Researcher: An arginine on one of the target's helices sits where the heavy and light chains of this antibody Fv converge. The target is a HicA family toxin from a type II toxin-antitoxin system of the Patescibacteria group.

Target sequence: MGGYFRNWQDKNIIKFLEENNFTHISTHGDDCIYYNKELNTTVKVTSPQKSTPVRTMLNIVRCSGISRKEWLKFRNKGFKQS

Starting antibody: VH: QVQLQESGPGLVKPSETLSLTCTVSGGSISSSGYFWGWIRQPPGKGLEWIGSITYRGRTQYNPSLKSRVTISVDTSKNQFSLKMNSMTAADTAVYYCARIKVRPSFSGYLPPSRLFDYWGQGTLVTVSS VL: QSALTQPPSVSGAPGQRVAISCTGSSASIGEGNSVHWYQQLPRTAPKLLIYGNSNRPSGVPDRFSGSQSGTSASLVITGLQPEDEADYFCQSSELFSHSLVFGTGTKVTVL

Predicted complex (target, then binder):
Amino acid sequence: MGGYFRNWQDKNIIKFLEENNFTHISTHGDDCIYYNKELNTTVKVTSPQKSTPVRTMLNIVRCSGISRKEWLKFRNKGFKQS
Amino acid sequence: QVQLQESGPGLVKPSETLSLTCTVSGGSISSSGYFWGWIRQPPGKGLEWIGSITYRGRTQYNPSLKSRVTISVDTSKNQFSLKMNSMTAADTAVYYCARIKVRPSFSGYLPPSRLFDYWGQGTLVTVSS
Amino acid sequence: QSALTQPPSVSGAPGQRVAISCTGSSASIGEGNSVHWYQQLPRTAPKLLIYGNSNRPSGVPDRFSGSQSGTSASLVITGLQPEDEADYFCQSSELFSHSLVFGTGTKVTVL
Repeated sequence: MGGYFRNWQDKNIIKFLEENNFTHISTHGDDCIYYNKELNTTVKVTSPQKSTPVRTMLNIVRCSGISRKEWLKFRNKGFKQS
Repeated sequence: QVQLQESGPGLVKPSETLSLTCTVSGGSISSSGYFWGWIRQPPGKGLEWIGSITYRGRTQYNPSLKSRVTISVDTSKNQFSLKMNSMTAADTAVYYCARIKVRPSFSGYLPPSRLFDYWGQGTLVTVSS
Repeated sequence: QSALTQPPSVSGAPGQRVAISCTGSSASIGEGNSVHWYQQLPRTAPKLLIYGNSNRPSGVPDRFSGSQSGTSASLVITGLQPEDEADYFCQSSELFSHSLVFGTGTKVTVL
């Protein structure tokens, strides 16, 4: 499970979240909070973060309410808009 | 108060497509924090989630049914619909529509919780020649 | 689709305690996945009974309680009443797919 979630930067995570209608709602220290109104869910992203630990990345995926497949599709397209 | 009502034919021939519509009243299908779902229950058996849709059209499907299922939403009519292709006798069931409430986690460490808070009365669909 | 496992039936006399187990995997119960419970009276649609492992919606008697530990959840009915005779289903979401999963269902019989 975790091997496919290596090498995610904060900018990659934020881009995916914004493409999926998450918006930044607050920042507390390095913790940027993103919210999706449609899905009614919140994700915390540490920024700046050049290399997100795999366990943190998995937590982001499960909190996002967006399937593992959609996250990996974005990664497999080079972190580009799907 | 939100109410959901299924409509569509109660009899479908084998190999044909089931088409059901759920009409939402007493509330808006465009309300944030909700999904709109289809569930079925063969007579005397358990509940099976078919799939869900948001008001923006984002879908999720039960992997075992995904190849034959399409769920759609029409926000102007306050309705969402189910189409299921290639029906067989094994698909005979009561079909329910339901509202799925999302309980968010604000900690950022727990996943959101999704539950069925309002159900339609159900409609029996029989697959028979 | 993998279902949550429940006993097919449980029974008790009026006033007794019955418990219904709901067993999943680390992908379906535990690690923050909440378990919800539904009561289905004969020939009716299911109705939300317990949500978020242990919370009762308004109108559900306090003799119904829920809990979760490890990869399992439990619904307990104390002071069993004749009107509690119904089918009971647990439900959760799979951790990373977000697929919705019901338990196999338990028929409660009041003797």

Modeller: That is target Arg62, approached by heavy CDR3 and light CDR1 and CDR3. Heavy CDR1 and CDR2 meet the target loop from Lys37 to Leu39. Numbering is sequential along each chain. Every structure and binding verdict here comes from computation, not measurement.

Researcher: Heavy Arg56, in CDR2, rests against target Glu38. Should I worry that heavy Arg56Gln might wreck binding?

Modeller: Yes, binding is predicted to be far worse, and no reliable pose emerges. Glutamine is shorter and neutral, so it probably gives up a useful attraction to that acidic side chain. The starting design remains the current lead.

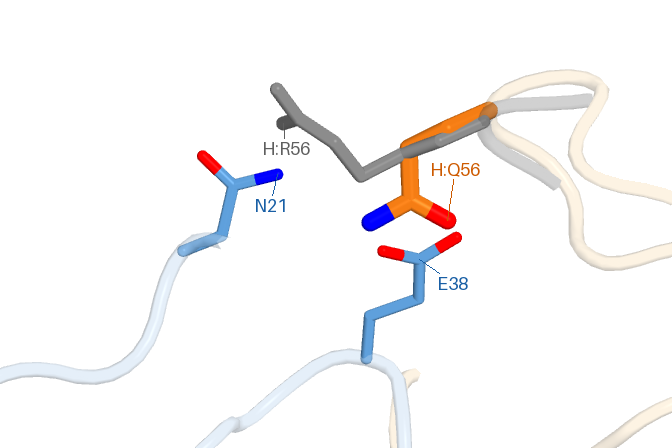
Heavy Arg56Gln overlaid on the earlier pose, with the old side chain gray, the new one orange, and target Asn21 and Glu38 blue. Each close-up shows one of several predicted models, with close polar atoms joined by dashes; the description keeps to bonds found in a majority of the models.

Researcher: Heavy Gly108, in CDR3, makes a backbone hydrogen bond to target Asn59. Does the antibody bind better with heavy Gly108Glu?

Modeller: No, the prediction is much worse. The antibody cannot be placed with confidence, so the cause is uncertain, but a negative charge may be poorly accommodated at this point in the loop.

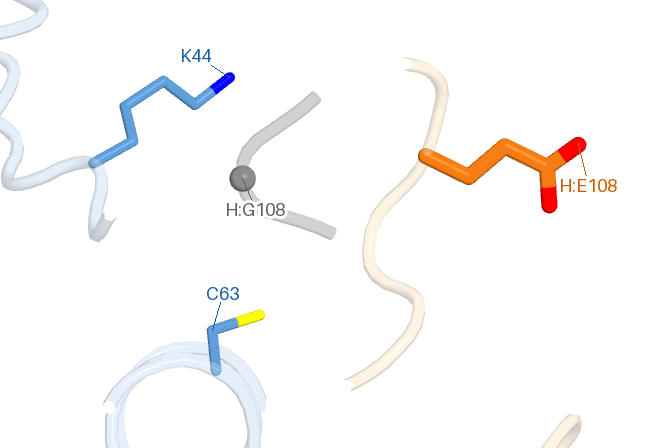
Heavy Gly108Glu overlaid on the earlier pose, with target Lys44 and Cys63.

Researcher: In the same loop, heavy Pro104 lies against target Asn40. Does heavy Pro104Arg compromise binding?

Modeller: No, it is a predicted improvement and becomes the current lead. The arginine packs against target Tyr35 and Asn40 and hydrogen-bonds to Asn40 and Thr42. Its reach and hydrogen-bond donors, which proline lacks, likely suit these polar strand residues and outweigh the loss of light Glu31's backbone hydrogen bond to target Arg62.

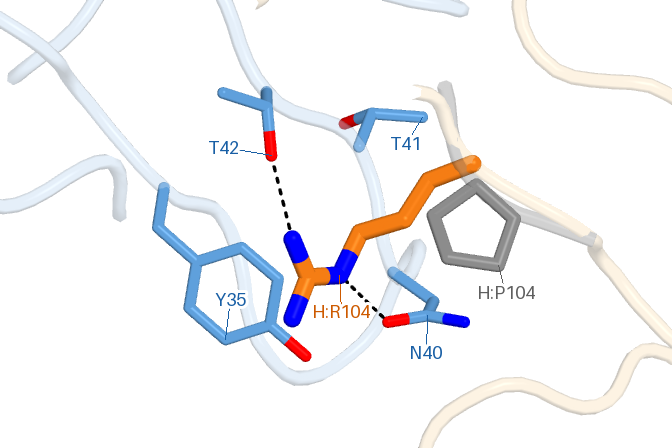
Heavy Pro104Arg with target Tyr35, Asn40, Thr41 and Thr42.

Researcher: Heavy Leu110, also in CDR3, only grazes target Cys63. Where does heavy Leu110Asp stand relative to the current lead?

Modeller: Level with it in the prediction, so it is not kept. Aspartate grazes the same cysteine. Light Glu31 trades its salt bridge with target Arg62 for a backbone hydrogen bond, and heavy Arg104 loses its hydrogen bond to target Asn40. The leucine seems to contribute little directly.

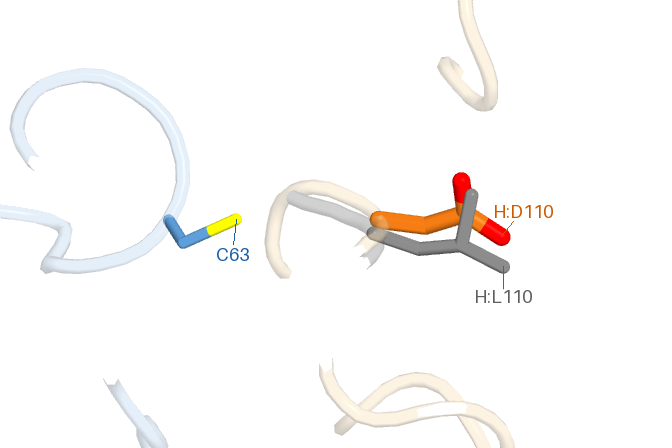
Heavy Leu110Asp with target Cys63.

Researcher: Light His98, in CDR3, nestles against target Arg62, Gly65 and Ile66. Does light His98Pro improve binding?

Modeller: No, it makes predicted binding far worse. Proline leaves those residues and merely brushes target Ser67. Hydrogen bonds from heavy Arg104 to target Asn40 and from heavy Arg114 to the target Gly65 backbone disappear, as does light Glu31's salt bridge. Proline probably both vacates the space and constrains the loop.

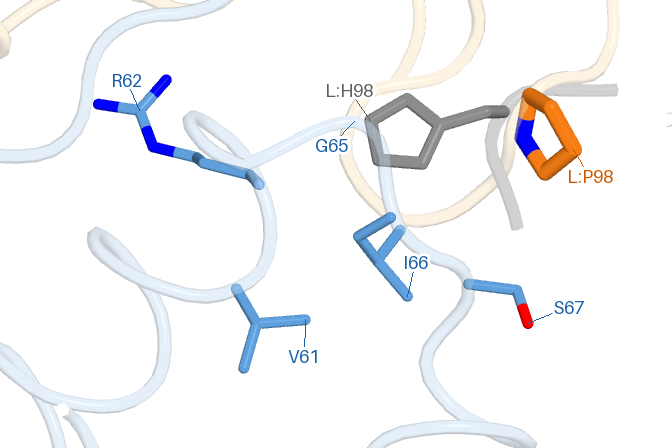
Light His98Pro with target Val61, Arg62, Gly65, Ile66 and Ser67.

Researcher: Light His98Asp puts an acid where that ring meets the target. Is there reason to fear for binding?

Modeller: Yes, it is predicted to worsen. Aspartate makes only glancing contact with target Gly65 and Ser67. Heavy Tyr109 gains a backbone hydrogen bond to target Asn59, but heavy Arg114 loses its bond to Gly65. A short carboxylate is likely a poor partner for the backbone carbonyls at the end of this target helix.

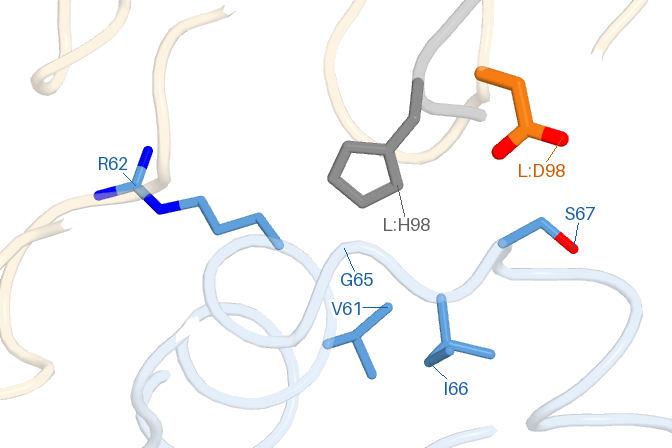
Light His98Asp with target Val61, Arg62, Gly65, Ile66 and Ser67.

Researcher: Heavy Ser105 and Phe106, in CDR3, just skim target Thr42, while light His98 still lies against target Arg62, Gly65 and Ile66. Is binding better with heavy Ser105Phe + heavy Phe106Leu + light His98Asn?

Modeller: No, it is computed to be far worse. Neither new heavy residue holds a lasting contact. Light Asn98 touches target Gly65 and hydrogen-bonds to its backbone, but lacks histidine's broader packing. Also lost are heavy Tyr109's hydrogen bond to target Lys44, heavy Arg114's to Gly65, and light Glu31's salt bridge. Removing the histidine may contribute, though this trial cannot apportion blame.

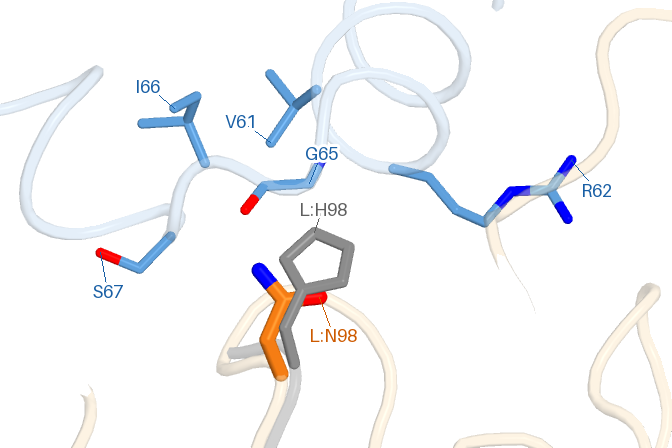
Light His98Asn with target Val61, Arg62, Gly65, Ile66 and Ser67.

Researcher: Heavy Tyr109 leans on target Lys44 and hydrogen-bonds to it. Heavy Tyr34, in CDR1, scarcely reaches target Glu38, and heavy Leu110 grazes target Cys63. Does heavy Tyr34Phe + heavy Tyr109Leu + heavy Leu110Phe compromise binding?

Modeller: Yes, severely in the prediction, leaving no dependable pose. The combination removes hydroxyl groups and redistributes bulk in CDR3, but no contacts show which change matters.

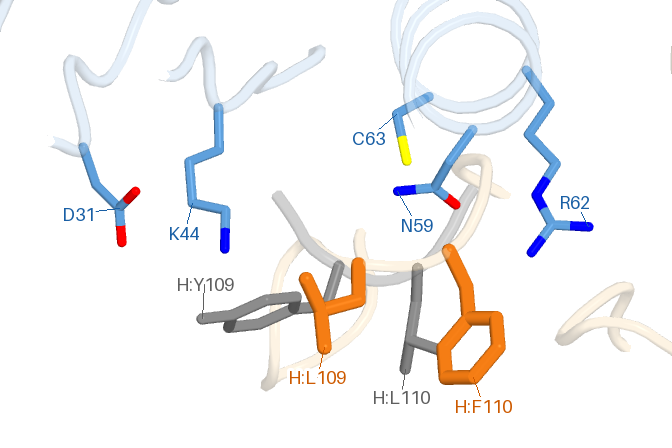
Heavy Tyr109Leu + heavy Leu110Phe overlaid on the earlier pose, with target Asp31, Lys44, Asn59, Arg62 and Cys63.

Researcher: Back at heavy Arg56, against target Glu38, where does heavy Arg56Trp stand?

Modeller: Far behind the current lead in predicted binding, with its placement unresolved. Neither a large aromatic ring nor glutamine's amide substitutes for arginine, which suggests that the glutamate favors a long, positively charged neighbor.

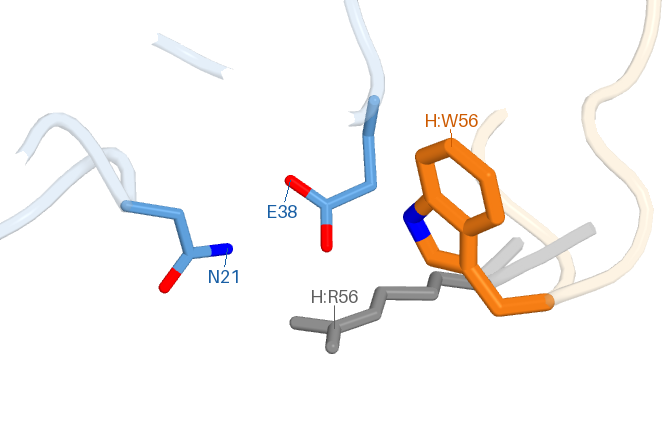
Heavy Arg56Trp with target Asn21 and Glu38.

Researcher: Light Phe96, in CDR3, sits among target Leu58, Arg62 and Arg68, and its backbone hydrogen-bonds with that of Arg68. Does light Phe96His improve binding?

Modeller: No, modelled binding falls sharply, and there is no trustworthy pose. The leucine and the arginines' carbon stems offer a greasy surface, which probably suits phenylalanine better than a smaller, more polar ring.

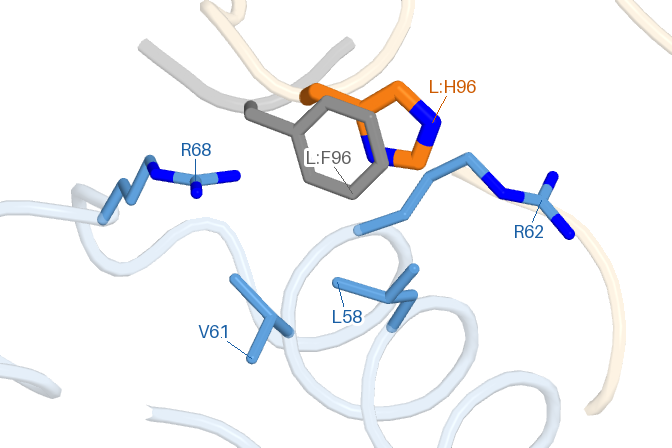
Light Phe96His with target Leu58, Val61, Arg62 and Arg68.

Researcher: Heavy Ser105Tyr + light Glu31Leu + light Phe96Ile changes that same phenylalanine, the serine skimming target Thr42, and the CDR1 glutamate salt-bridged to target Arg62. Should I be worried?

Modeller: Yes, binding is expected to be much worse, again without a settled pose. Leucine cannot form the salt bridge and isoleucine lacks a flat aromatic face. Either could matter, as could the bulkier tyrosine, but their effects are not separated.

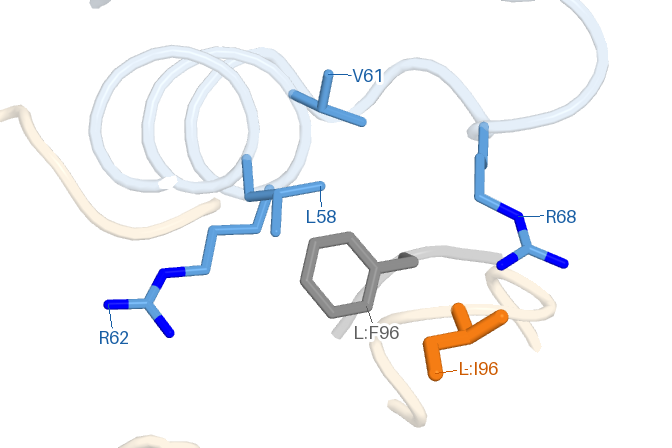
Light Phe96Ile overlaid on the earlier pose, with target Leu58, Val61, Arg62 and Arg68.

Researcher: Light His98Tyr changes the ring lying against target Arg62, Gly65 and Ile66. Does the antibody bind better with it?

Modeller: No, it is predicted to bind worse. Tyrosine keeps that packing, extends it to target Ser67, and hydrogen-bonds to the backbones of target Val61, Arg62 and Gly65. These contacts do not explain the decline. Histidine's compact ring may simply fit better.

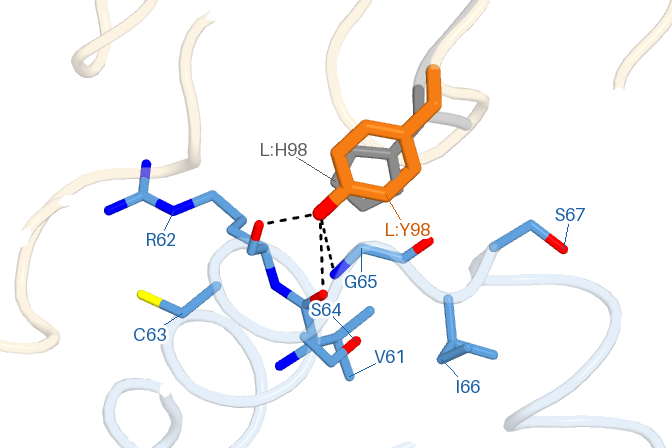
Light His98Tyr with the target stretch from Val61 to Ser67.

Researcher: Its neighbor, light Ser97, has only faint contact with target Ser67. Does light Ser97Glu compromise binding relative to the current lead?

Modeller: No, predicted binding improves, and the replacement joins heavy Pro104Arg in the current lead. Glutamate only brushes target Ser67, Arg68 and Lys69, but its charge plausibly complements that basic stretch. Light His98 gains a hydrogen bond to the target Ile66 backbone, and backbone hydrogen bonds form from heavy Tyr109 to target Asn59 and from light Glu31 to target Arg62. Heavy Arg114 loses its bond to target Gly65, so that bond appears dispensable.

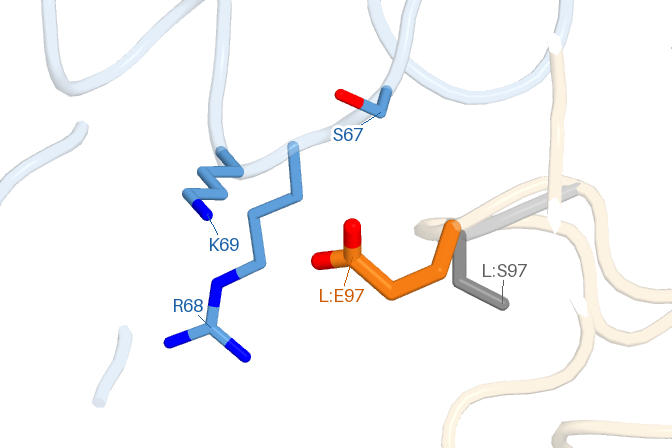
Light Ser97Glu with target Ser67, Arg68 and Lys69.

Researcher: In the CDR3 loops, heavy Arg103 has no consistent target contact, heavy Tyr109 rests on target Lys44 with its backbone bond to Asn59, and light Leu95 touches target Arg62. Where does heavy Arg103Ile + heavy Tyr109Leu + light Leu95Ala stand?

Modeller: Ahead in the prediction, so all three enter the current lead. Heavy Ile103 still has no steady partner, while heavy Leu109 and light Ala95 preserve their predecessors' contacts. Light Glu97 gains a hydrogen bond to the target Lys69 backbone. Smaller side chains may let the loops settle, though no single replacement earns the credit. Heavy Tyr109Leu also belongs to the earlier combination predicted to be far worse, so a group's result need not apply to each member.

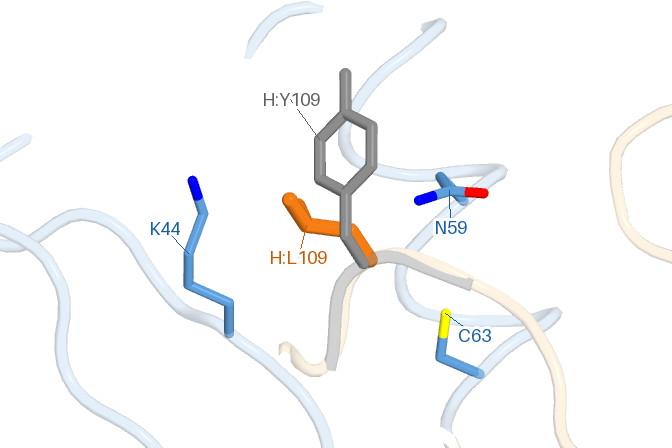
Heavy Tyr109Leu with target Lys44, Asn59 and Cys63.

Researcher: Heavy Gly108 now shares a backbone-to-backbone hydrogen bond with target Lys44. Does heavy Gly108Tyr improve binding?

Modeller: No, it is predicted to be roughly neutral and is not carried forward. Tyrosine instead lies against target Ile33 and Thr42. Heavy Gly33 and Gln60 gain hydrogen bonds to the backbones of target Glu38 and Gly65, respectively, while heavy Arg104 loses its bond to target Thr42 and heavy Pro112 its packing with target Cys63. Gains and losses seem to cancel. Bulk alone is therefore unlikely to explain the glutamate result here, although that trial starts from a different design.

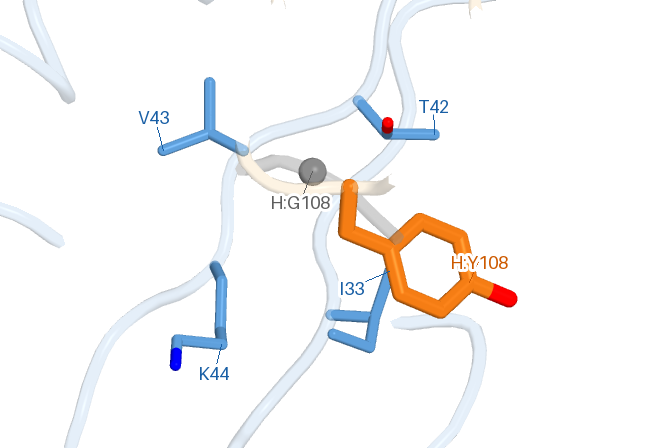
Heavy Gly108Tyr with target Ile33, Thr42, Val43 and Lys44.

Researcher: Which design is best overall?

Modeller: The one carrying heavy Arg103Ile + heavy Pro104Arg + heavy Tyr109Leu + light Leu95Ala + light Ser97Glu. It is predicted to bind far better than the start, with a confidently modelled interface.

Its sequence: VH: QVQLQESGPGLVKPSETLSLTCTVSGGSISSSGYFWGWIRQPPGKGLEWIGSITYRGRTQYNPSLKSRVTISVDTSKNQFSLKMNSMTAADTAVYYCARIKVIRSFSGLLPPSRLFDYWGQGTLVTVSS VL: QSALTQPPSVSGAPGQRVAISCTGSSASIGEGNSVHWYQQLPRTAPKLLIYGNSNRPSGVPDRFSGSQSGTSASLVITGLQPEDEADYFCQSSEAFEHSLVFGTGTKVTVL

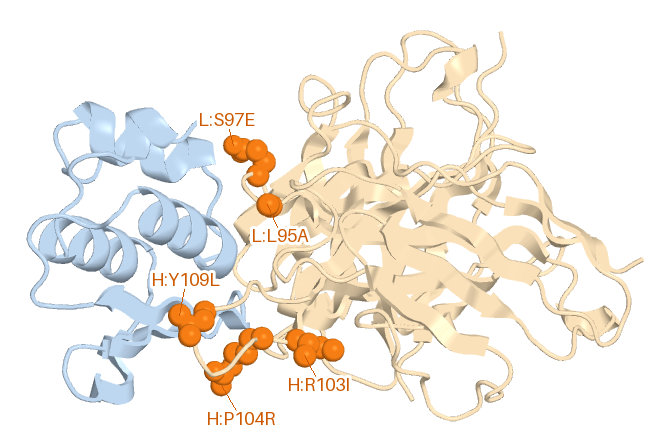
The whole final complex, with the target pale blue, the antibody pale orange, and side chains that differ from the start as orange spheres.

Researcher: What does this target want from a binder?

Modeller: Around target Arg62, the predictions favor a hydrophobic aromatic ring at light 96 and histidine at light 98, against the helix end and following loop. Between them, they favor glutamate at light 97, near target Arg68 and Lys69. On the heavy chain, they favor arginine at 56 beside target Glu38, and arginine at 104 reaching target Tyr35, Asn40 and Thr42. Leucine at heavy 109 and alanine at light 95 suffice for packing, at least alongside heavy Ile103.

The predictions argue against glutamine or tryptophan at heavy 56, glutamate at heavy 108, a polar ring at light 96, and proline, aspartate or even the contact-rich tyrosine at light 98. Aspartate at heavy 110 and tyrosine at heavy 108 are tolerated, with no expected gain.